Researcher: A tryptophan sits on one helix of this site, with arginines nearby along the chain. The target is a ribosomal protein S18 acetylase RimI-like enzyme from Streptomyces, and the design is an 87-residue minibinder.

The target sequence: MIRTAMPADLDAIVRLHTEARATYYRGHLPEEEYAGPEEAARSRAGWERAIDRDGATVLCAERDGVLAGIAAHAVRDGVMHLSQLHVAPARWREGIGTELHAACVAAWQRDGVADACLEVFIHNTRAQSFYVSHGWAPDPAHPRAGTHLVLRLAVPVAPHPPR

The starting binder: GTAERIDEVLLPALERYVDRFFPGPFTAEDKAEVLADLRRSVDASDLSPEDAAALREILDEAEARSDRFEDVTVPFRFIESQAKKLD

A model of the two together, with the target as the first chain:
């Protein structure tokens, strides 16, 4: 089940976000930069603001009444960004990421968004493979921004274009 | 210490940028803007010349790292962690 995030989800979102980030940052960044109580507190405050902010979309995926995944997207400087997409590591390979991604694309189709971009950490090979399998490709103008690959998606036109 | 703690000179600006950009997008242009504003904060501070130079070196290292992330808090934690080591 995909739904919009609510304030009551915040503790679960922060835990899932931290758990997911550790899967690709551990061994590449010092742990204090992505985990620990200070990072969790800042992350919670930021997610709380994003849930309430106009122009940002935060989605939750539930399985058996438990938060299993999150996604976030927003426009920045006229460009749609998929800024967060995470699935609880224990729930990988259950189609949750595909369900979240499809919900993002459906929202973009309804809103007439033609293109989206994202950045993915160069050592996050699981996410890279996921995005390639869902139609994302390197940005031909700027394929890399530091430690991240820049990917773009041409958003497919909906069968009934938005009005 | 000084009238201002080394690790606290940057906190107000970092908190504003977390509020503005988290949970993304946080682009290369955003990182450059944040780093420039943090440098201005160091320049405006009451820190000794030695402490200000040490903070500038931390900001230079943050800029030189290819540490763009899907959220702003990771570079925040790097800068704060390095500044605390100066105490």
């Amino acid at each position: 089940m995909i739904r919009t995030a609510m304030p009551a989800d915040l503790d679960a979102i922060v835990r899932l976000h931290t758990e997911a980030r550790a899967t690709y940052y551990r061994g590449h960044l010092p742990e204090e930069e992505y985990a620990g109580p200070e990072e969790a507190a800042r992350s919670r405050a930021g997610w709380e603001r994003a849930i309430d902010r106009d122009g940002a979309t935060v989605l939750c995926a539930e399985r058996d009444g438990v938060l299993a995944g999150i996604a976030a997207h927003a426009v920045r400087d006229g460009v749609m960004h998929l800024s967060q997409l995470h699935v609880a590591p224990a729930r990988w390979r259950e189609g949750i990421g595909t369900e979240l991604h499809a919900a993002c694309v459906a929202a973009w189709q309804r809103d007439g968004v033609a293109d989206a971009c994202l950045e993915v950490f160069i050592h996050n090979t699981r996410a890279q493979s996921f995005y390639v399998s869902h139609g994302w490709a390197p940005d031909p103008a700027h394929p890399r921004a530091g430690t991240h690959l820049v990917l773009r998606l041409a958003v497919p036109v909906a069968p009934h274009p938005p009005r | 210490g000084t009238a201002e703690r080394i690790d606290e000179v940057l906190l107000p600006a970092l908190e504003r940028y977390v509020d503005r950009f988290f949970p993304g997008p946080f682009t290369a242009e955003d990182k450059a803007e944040v780093l420039a504003d943090l440098r201005r904060s160091v320049d405006a501070s009451d820190l000794s010349p030695e402490d200000a130079a040490a903070l500038r070196e931390i900001l230079d290292e943050a800029e030189a790292r290819s540490d763009r992330f899907e959220d702003v808090t990771v570079p925040f934690r790097f800068i704060e962690s390095q500044a605390k080591k100066l105490d």

How do the two meet?

Modeller: That tryptophan is the target's Trp47, and the loop after the binder's first helix lies against it. Elsewhere, acidic binder residues pair with target Arg21, Arg42, Arg49 and Arg76, and basic ones with target Glu33 and Glu38. All structures and binding effects here are computed estimates, untested by experiment. Each candidate is made from the best design so far, the template, and compared with it.

Researcher: What happens with Phe22 to Asp, in that binder loop?

Modeller: It is predicted to weaken binding, so the template stays. The Phe22 ring rests against target His17, Ser43, Gly46 and Trp47, while its backbone hydrogen-bonds to Arg53. The candidate cannot be placed reliably, but a small, charged side chain is probably a poor substitute for a ring covering that surface.

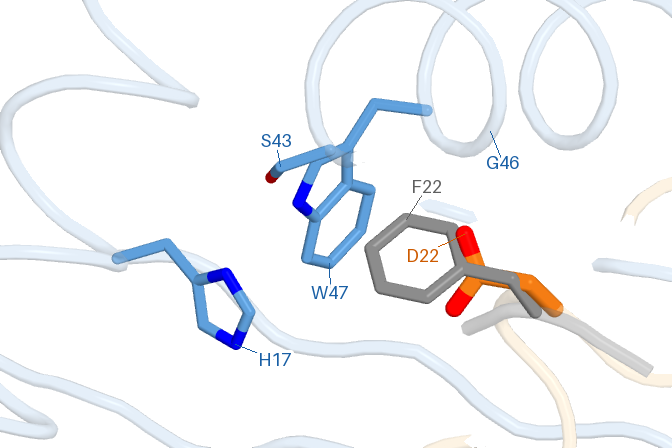
Phe22 to Asp, overlaid on the template's pose, with the old side chain gray, the new one orange, and target His17, Ser43, Gly46 and Trp47 blue. Here and below, any dashes link polar atoms that lie close in one sampled model; some don't hold up in repeat predictions, and the text doesn't count them.

Researcher: And Asp30 to Gln, in the binder's second helix?

Modeller: A predicted loss, and Asp30 stays. It forms a salt bridge with target Arg76. Glutamine can hydrogen-bond but has no negative charge, which may explain the result, though its own contacts are uncertain.

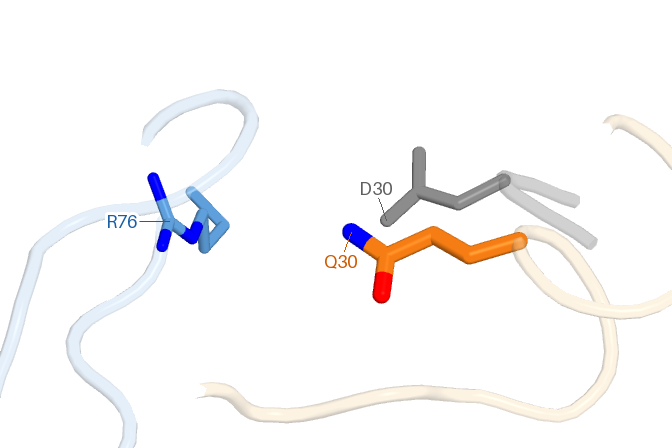
Asp30 to Gln, shown with target Arg76.

Researcher: What about Arg68 to Asn, in the third helix?

Modeller: This is predicted to strengthen binding, and Asn68 enters the template. Arg68 only grazes target Thr147, whereas the asparagine settles against target Leu29. Binder Arg77 also picks up contact with target Glu39. The shorter side chain may fit more easily in this particular design.

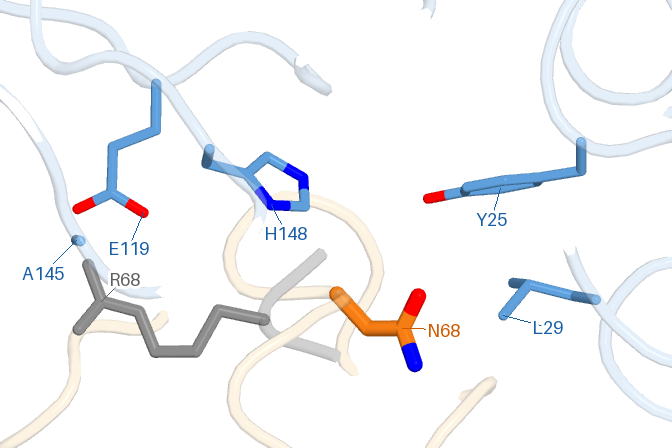
Arg68 to Asn, among target Tyr25, Leu29, Glu119, Ala145 and His148.

Researcher: How does Phe22 to Val compare?

Modeller: It is far inferior by the score and is dropped. No dependable pose emerges. Valine is hydrophobic, but it is short and branched, and probably cannot span the target surface from His17 to Trp47 as the ring does. Being nonpolar seems insufficient here.

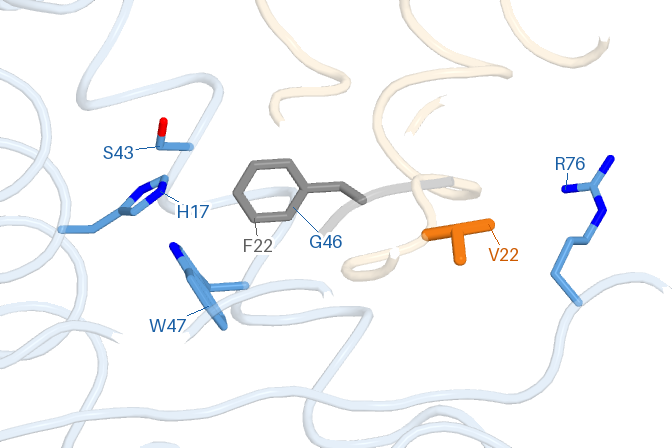
Phe22 to Val, overlaid on the template's pose near target His17, Ser43, Gly46, Trp47 and Arg76.

Researcher: Suppose we combine Pro25 to Leu, in the same loop, with Val74 to Asp, in the fourth helix.

Modeller: The pair is expected to hurt badly, and neither is kept. Pro25 lies against target Arg76 and His81, and Val74 against target Glu33. Where their replacements sit is unclear. Leucine could loosen the loop and aspartate could repel Glu33, but the two effects cannot be separated.

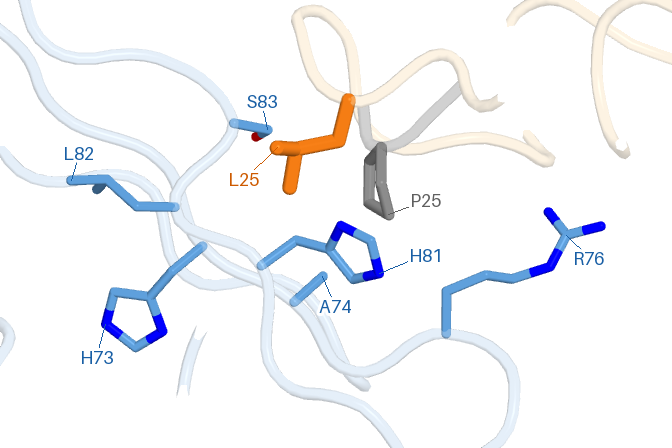
Pro25 to Leu, overlaid on the template's pose near target Ala74, Arg76, His81 and Ser83.

Researcher: What of Arg20 to Trp, in the first helix, with Asp67 to Gln, in the third?

Modeller: A large predicted loss, leaving the template as it is. Arg20 sits near target Arg76, a like charge, and Asp67 touches target Thr147. Any relief from repulsion is apparently outweighed, perhaps by tryptophan's bulk or the missing aspartate. Without a trustworthy pose, the contacts cannot say which.

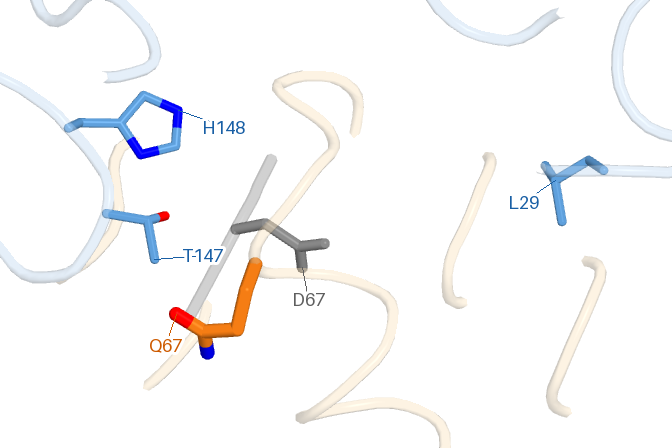
Asp67 to Gln, with target Leu29, Thr147 and His148.

Researcher: And Phe22 to Gln, back in the first loop?

Modeller: It is predicted to weaken binding greatly, so Phe22 remains. The candidate finds no convincing placement. Glutamine reaches farther than valine and lacks aspartate's charge, yet it too falls short. All three lack a broad aromatic face, which is probably what suits target Gly46 and Trp47.

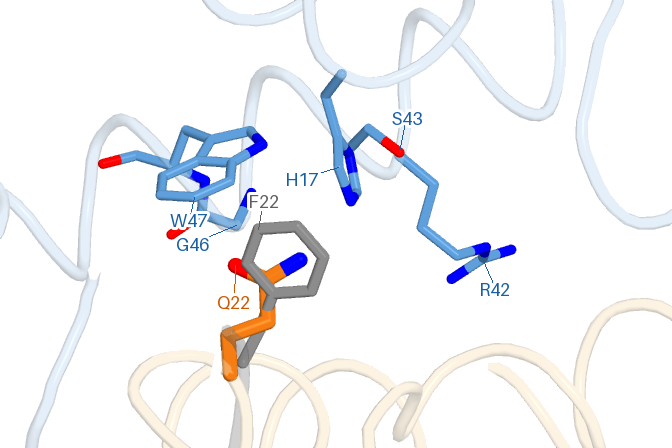
Phe22 to Gln, overlaid on the template's pose near target His17, Arg42, Ser43, Gly46 and Trp47.

Researcher: What does Phe69 to Ser do, in the loop after the third helix?

Modeller: Predicted binding is essentially unchanged, and the template keeps Phe69. The ring only brushes target His148, while serine touches and hydrogen-bonds to target Glu119. Binder Ser66 gains a backbone hydrogen bond to target Thr147, but binder Arg77 loses contact with Glu39. These shifts may simply cancel.

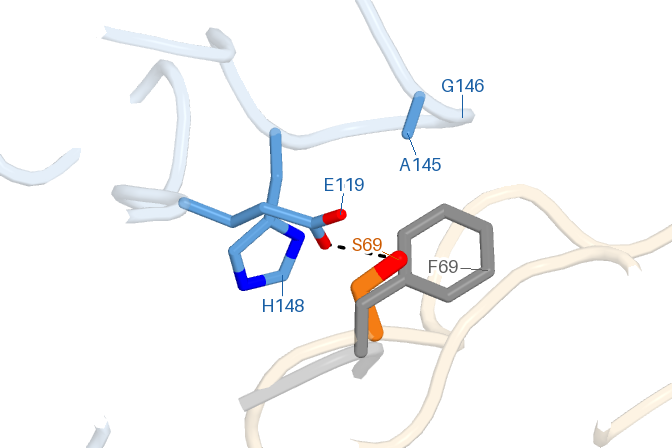
Phe69 to Ser, beside target Glu119, Ala145, Gly146 and His148.

Researcher: Take two loop changes together, Pro23 to Ala and Glu70 to Ser.

Modeller: That candidate is much inferior by the score and is set aside. Pro23 nestles against target Trp47, Ala50 and Gln84, with backbone hydrogen bonds to Ser83 and Gln84. Glu70 hydrogen-bonds to target Tyr24 and touches His148. The new arrangement is unresolved. Alanine's flexibility, serine's short reach or both could be responsible.

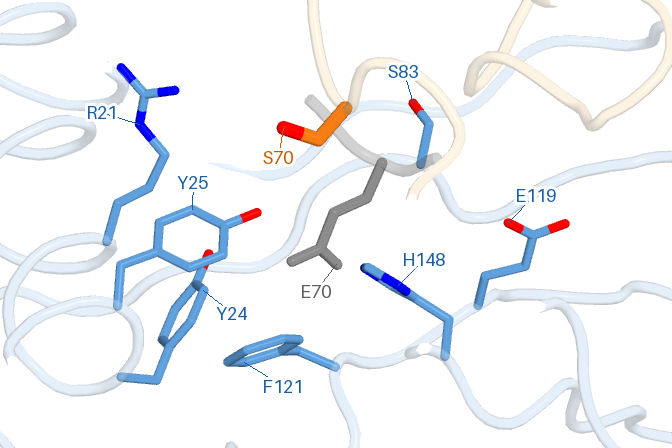
Glu70 to Ser, overlaid on the template's pose near target Arg21, Tyr24, Tyr25, Phe121 and His148.

Researcher: How about Arg65 to Tyr, in the third helix, with Asp71 to Val, in the following loop?

Modeller: Together they are predicted to weaken binding sharply, and both are discarded. Arg65 forms a salt bridge with target Glu33, and Asp71 with target Arg21. Neutral replacements cannot keep those charge pairs, a plausible cause, although the pose is uncertain and neither change is seen alone.

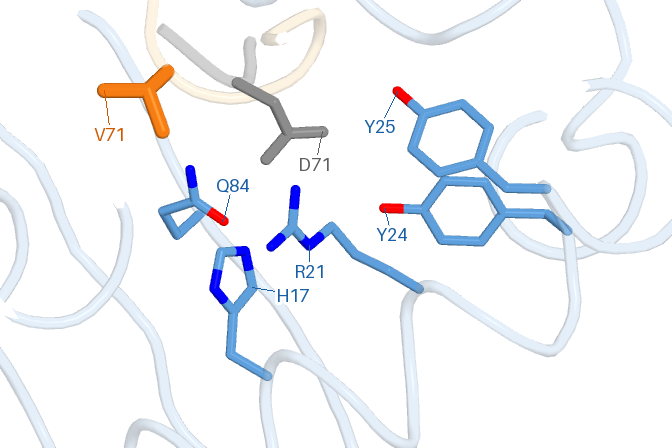
Asp71 to Val, with target His17, Arg21, Tyr24, Tyr25 and Gln84.

Researcher: How about Leu14 to Phe, in the first helix, with Val74 to Met, in the fourth?

Modeller: A large predicted gain, and both join the template. Leu14 has no consistent target contact, but Phe14 lies against target Arg42. Position 74 trades contact with target Glu33 for Arg21 and Tyr25, plausibly because methionine's long, flexible side chain reaches surfaces that valine cannot.

Binder Asp7, Glu15 and Asp19 also gain salt bridges to target Arg42, Arg49 and Arg53, respectively, while binder Val18, Asp19 and Phe22 give up some packing. This comparison alone cannot divide the credit between the changes.

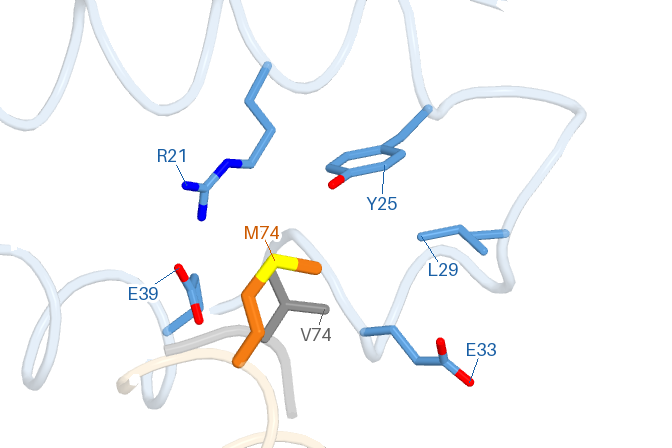
Val74 to Met, among target Arg21, Tyr25, Leu29, Glu33 and Glu39.

Researcher: What happens with Asn68 to Arg, restoring the starting residue?

Modeller: It is expected to help, and Arg68 returns to the template. Both residues touch target Leu29 and make a backbone hydrogen bond to Tyr25. Asparagine's hydrogen bond to target Thr147 goes, but binder Asp67 gains one to that residue's backbone. Binder Pro23 adds contacts with target Ala72 and Ser83, while some others disappear, including that of binder Met74 with Arg21.

The opposite change is favored in the starting design, so the preference here seems to depend on position 14, 74 or both. The contacts do not clearly explain why.

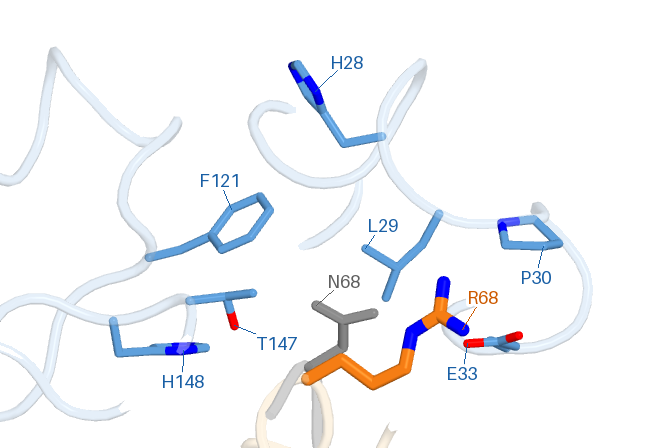
Asn68 to Arg, with target His28, Leu29, Glu33, Thr147 and His148.

Researcher: And Pro23 to Trp, in the first loop?

Modeller: By the score it is far inferior, so Pro23 stays. Proline now fits against target Trp47, Ala50, Ala72 and Gln84. The candidate has no reliable pose, but tryptophan may be too bulky for that space, and it removes proline's restraint on the backbone.

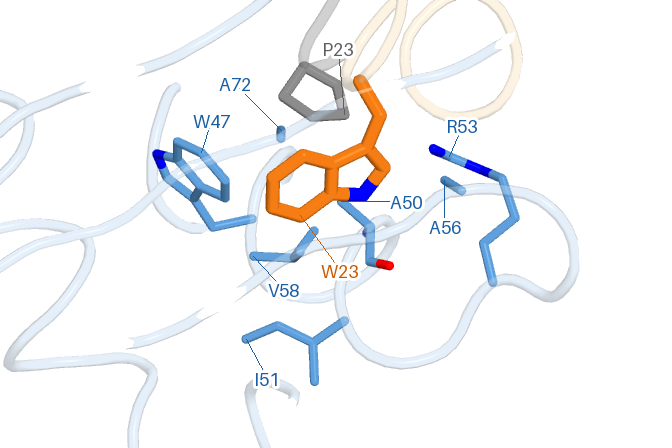
Pro23 to Trp, overlaid on the template's pose near target Trp47, Ala50, Ile51, Arg53 and Ala72.

Researcher: What about a small residue there, Pro23 to Ser?

Modeller: Another large predicted loss, and it is not kept. Again the placement is uncertain, but bulk cannot explain this one. Proline probably supplies both a compact nonpolar surface and a loop shape that presents the backbone to target Ser83 and Gln84.

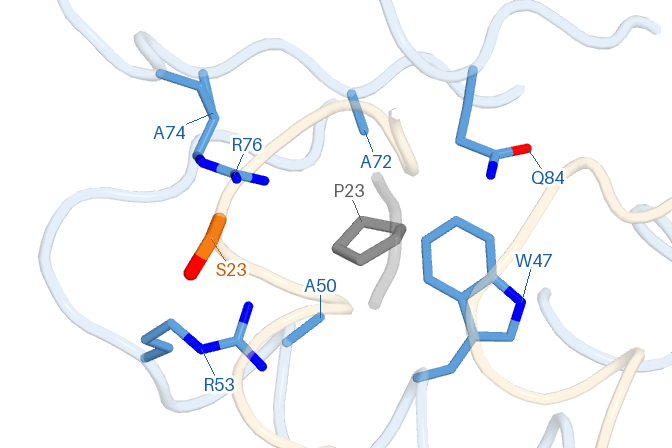
Pro23 to Ser, overlaid on the template's pose near target Trp47, Ala50, Ala72 and Gln84.

Researcher: How does Glu80 to Tyr fare, in the fourth helix?

Modeller: It is expected to hurt, and the template retains Glu80. Tyrosine still touches target Glu38 but loses the salt bridge to Arg42. Among other shifts, binder Lys84 loses its bridge to target Glu38, while binder Asp19 regains one to Arg53. The charge pairs on the fourth helix seem worth more than what replaces them.

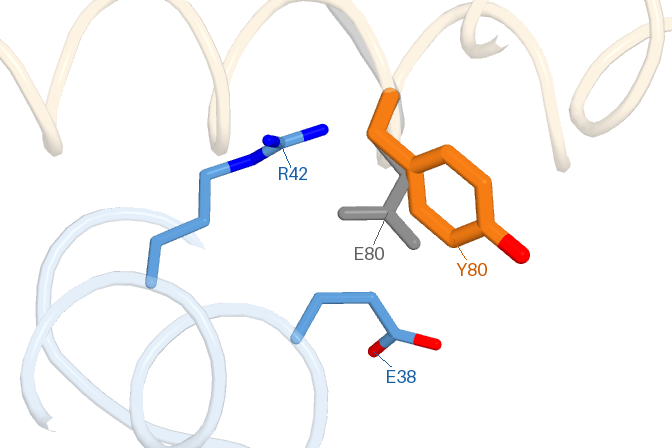
Glu80 to Tyr, beside target Glu38 and Arg42.

Researcher: And Glu70 to Phe, in the loop before that helix?

Modeller: That change is predicted to weaken binding substantially and is left out. Glu70 both touches and hydrogen-bonds to target Tyr24, Tyr25 and His148. Phenylalanine makes contact with target Tyr25, Leu29, Phe121 and His148, but its ring cannot replace those bonds. Although this patch is aromatic, its polar groups apparently call for a hydrogen-bond acceptor.

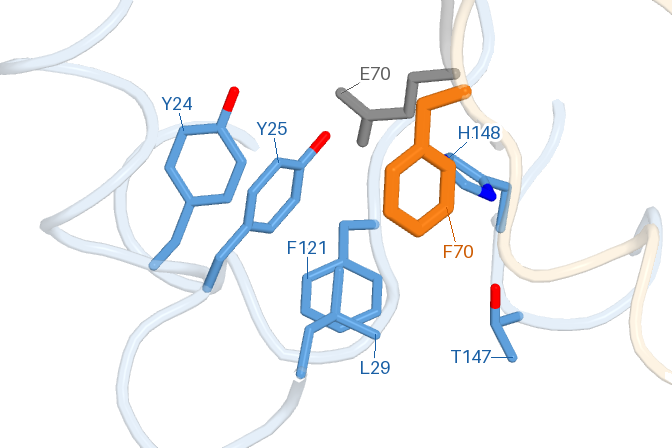
Glu70 to Phe, among target Tyr24, Tyr25, Leu29, Phe121 and His148.

Researcher: What about Asp19 to Ser, in the first helix, with Asp30 to Pro, in the second?

Modeller: The combination is expected to hurt severely, and both aspartates stay. Asp19 forms a salt bridge with target Arg49 and a backbone hydrogen bond to Arg53, while Asp30 pairs with target Arg76. The candidate's contacts are uncertain, but both charges are gone, and proline may also distort its helix. Neither change can be blamed alone.

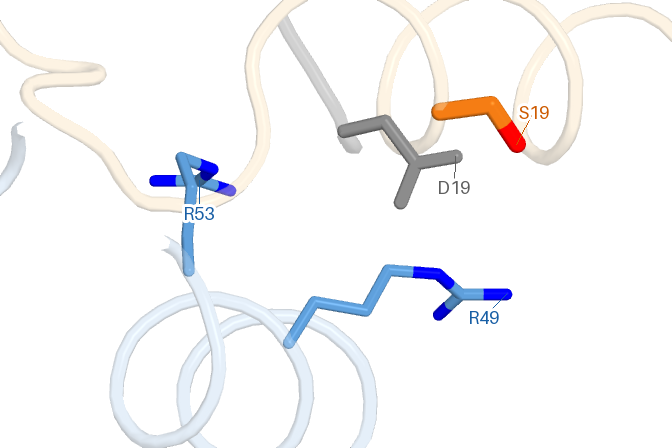
Asp19 to Ser, overlaid on the template's pose near target Arg49 and Arg53.

Researcher: What does Met74 to Val do, with Phe14 still in place?

Modeller: It brings a large predicted loss, so Met74 stays. Methionine rests on target Tyr25, whereas valine only skims Arg21, Leu29, Glu33 and Glu39. Binder Glu70 swaps its side-chain hydrogen bond to Tyr25 for a backbone one, and binder Asp7 loses its bridge to target Arg42. This isolates Met74 as important in this template, probably for its reach. The share due to Phe14 remains unsettled.

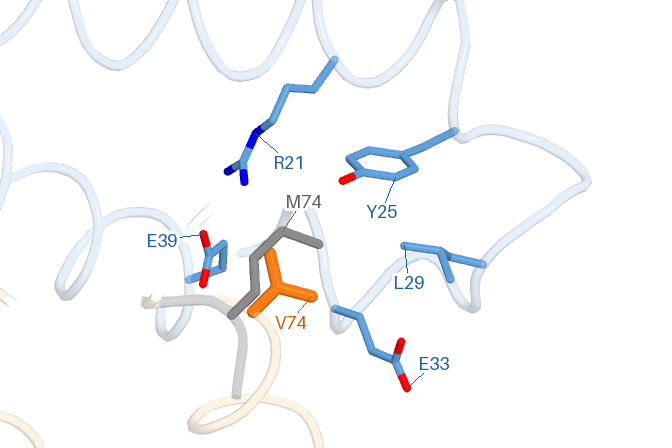
Met74 to Val, among target Arg21, Tyr25, Leu29, Glu33 and Glu39.

Researcher: Which design ranks best overall?

Modeller: The one that differs from the start only by Leu14 to Phe and Val74 to Met. It is far superior to the start by the score, and its interface is predicted with confidence.

Its sequence: GTAERIDEVLLPAFERYVDRFFPGPFTAEDKAEVLADLRRSVDASDLSPEDAAALREILDEAEARSDRFEDVTMPFRFIESQAKKLD

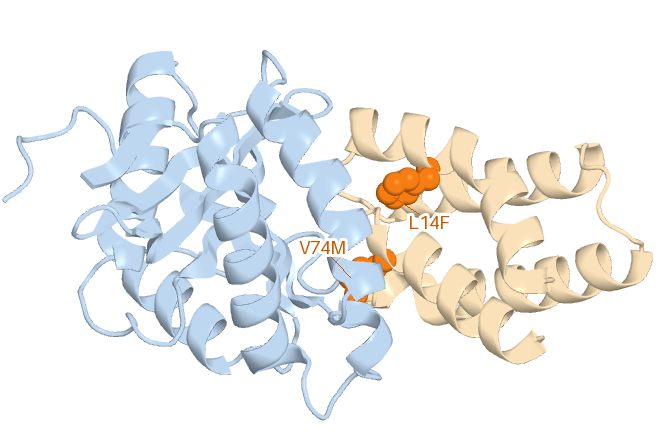
The whole final complex, with the target pale blue, the binder pale orange, and binder Phe14 and Met74 as orange spheres.

Researcher: So what does this target want from a binder?

Modeller: The predictions favor an aromatic ring at binder position 22 and a compact, rigid proline at 23, both against target Trp47. At the target's tyrosine patch, they favor glutamate at binder position 70, hydrogen-bonding to Tyr24, Tyr25 and His148, and a long nonpolar side chain at 74 that reaches Tyr25. Binder Phe14 accompanies that gain, position 68 depends on its context, and position 69 tolerates serine.

Around these they favor complementary charges, with binder Asp30 facing target Arg76 and binder Glu80 facing target Arg42. The charges of binder Asp19, Arg65 and Asp71 also look worth keeping, though that evidence comes from paired changes. The things to avoid are shrinking Phe22 or making it polar, replacing Pro23, shortening Met74, and trading a well-paired carboxylate for a neutral side chain, even a large aromatic one.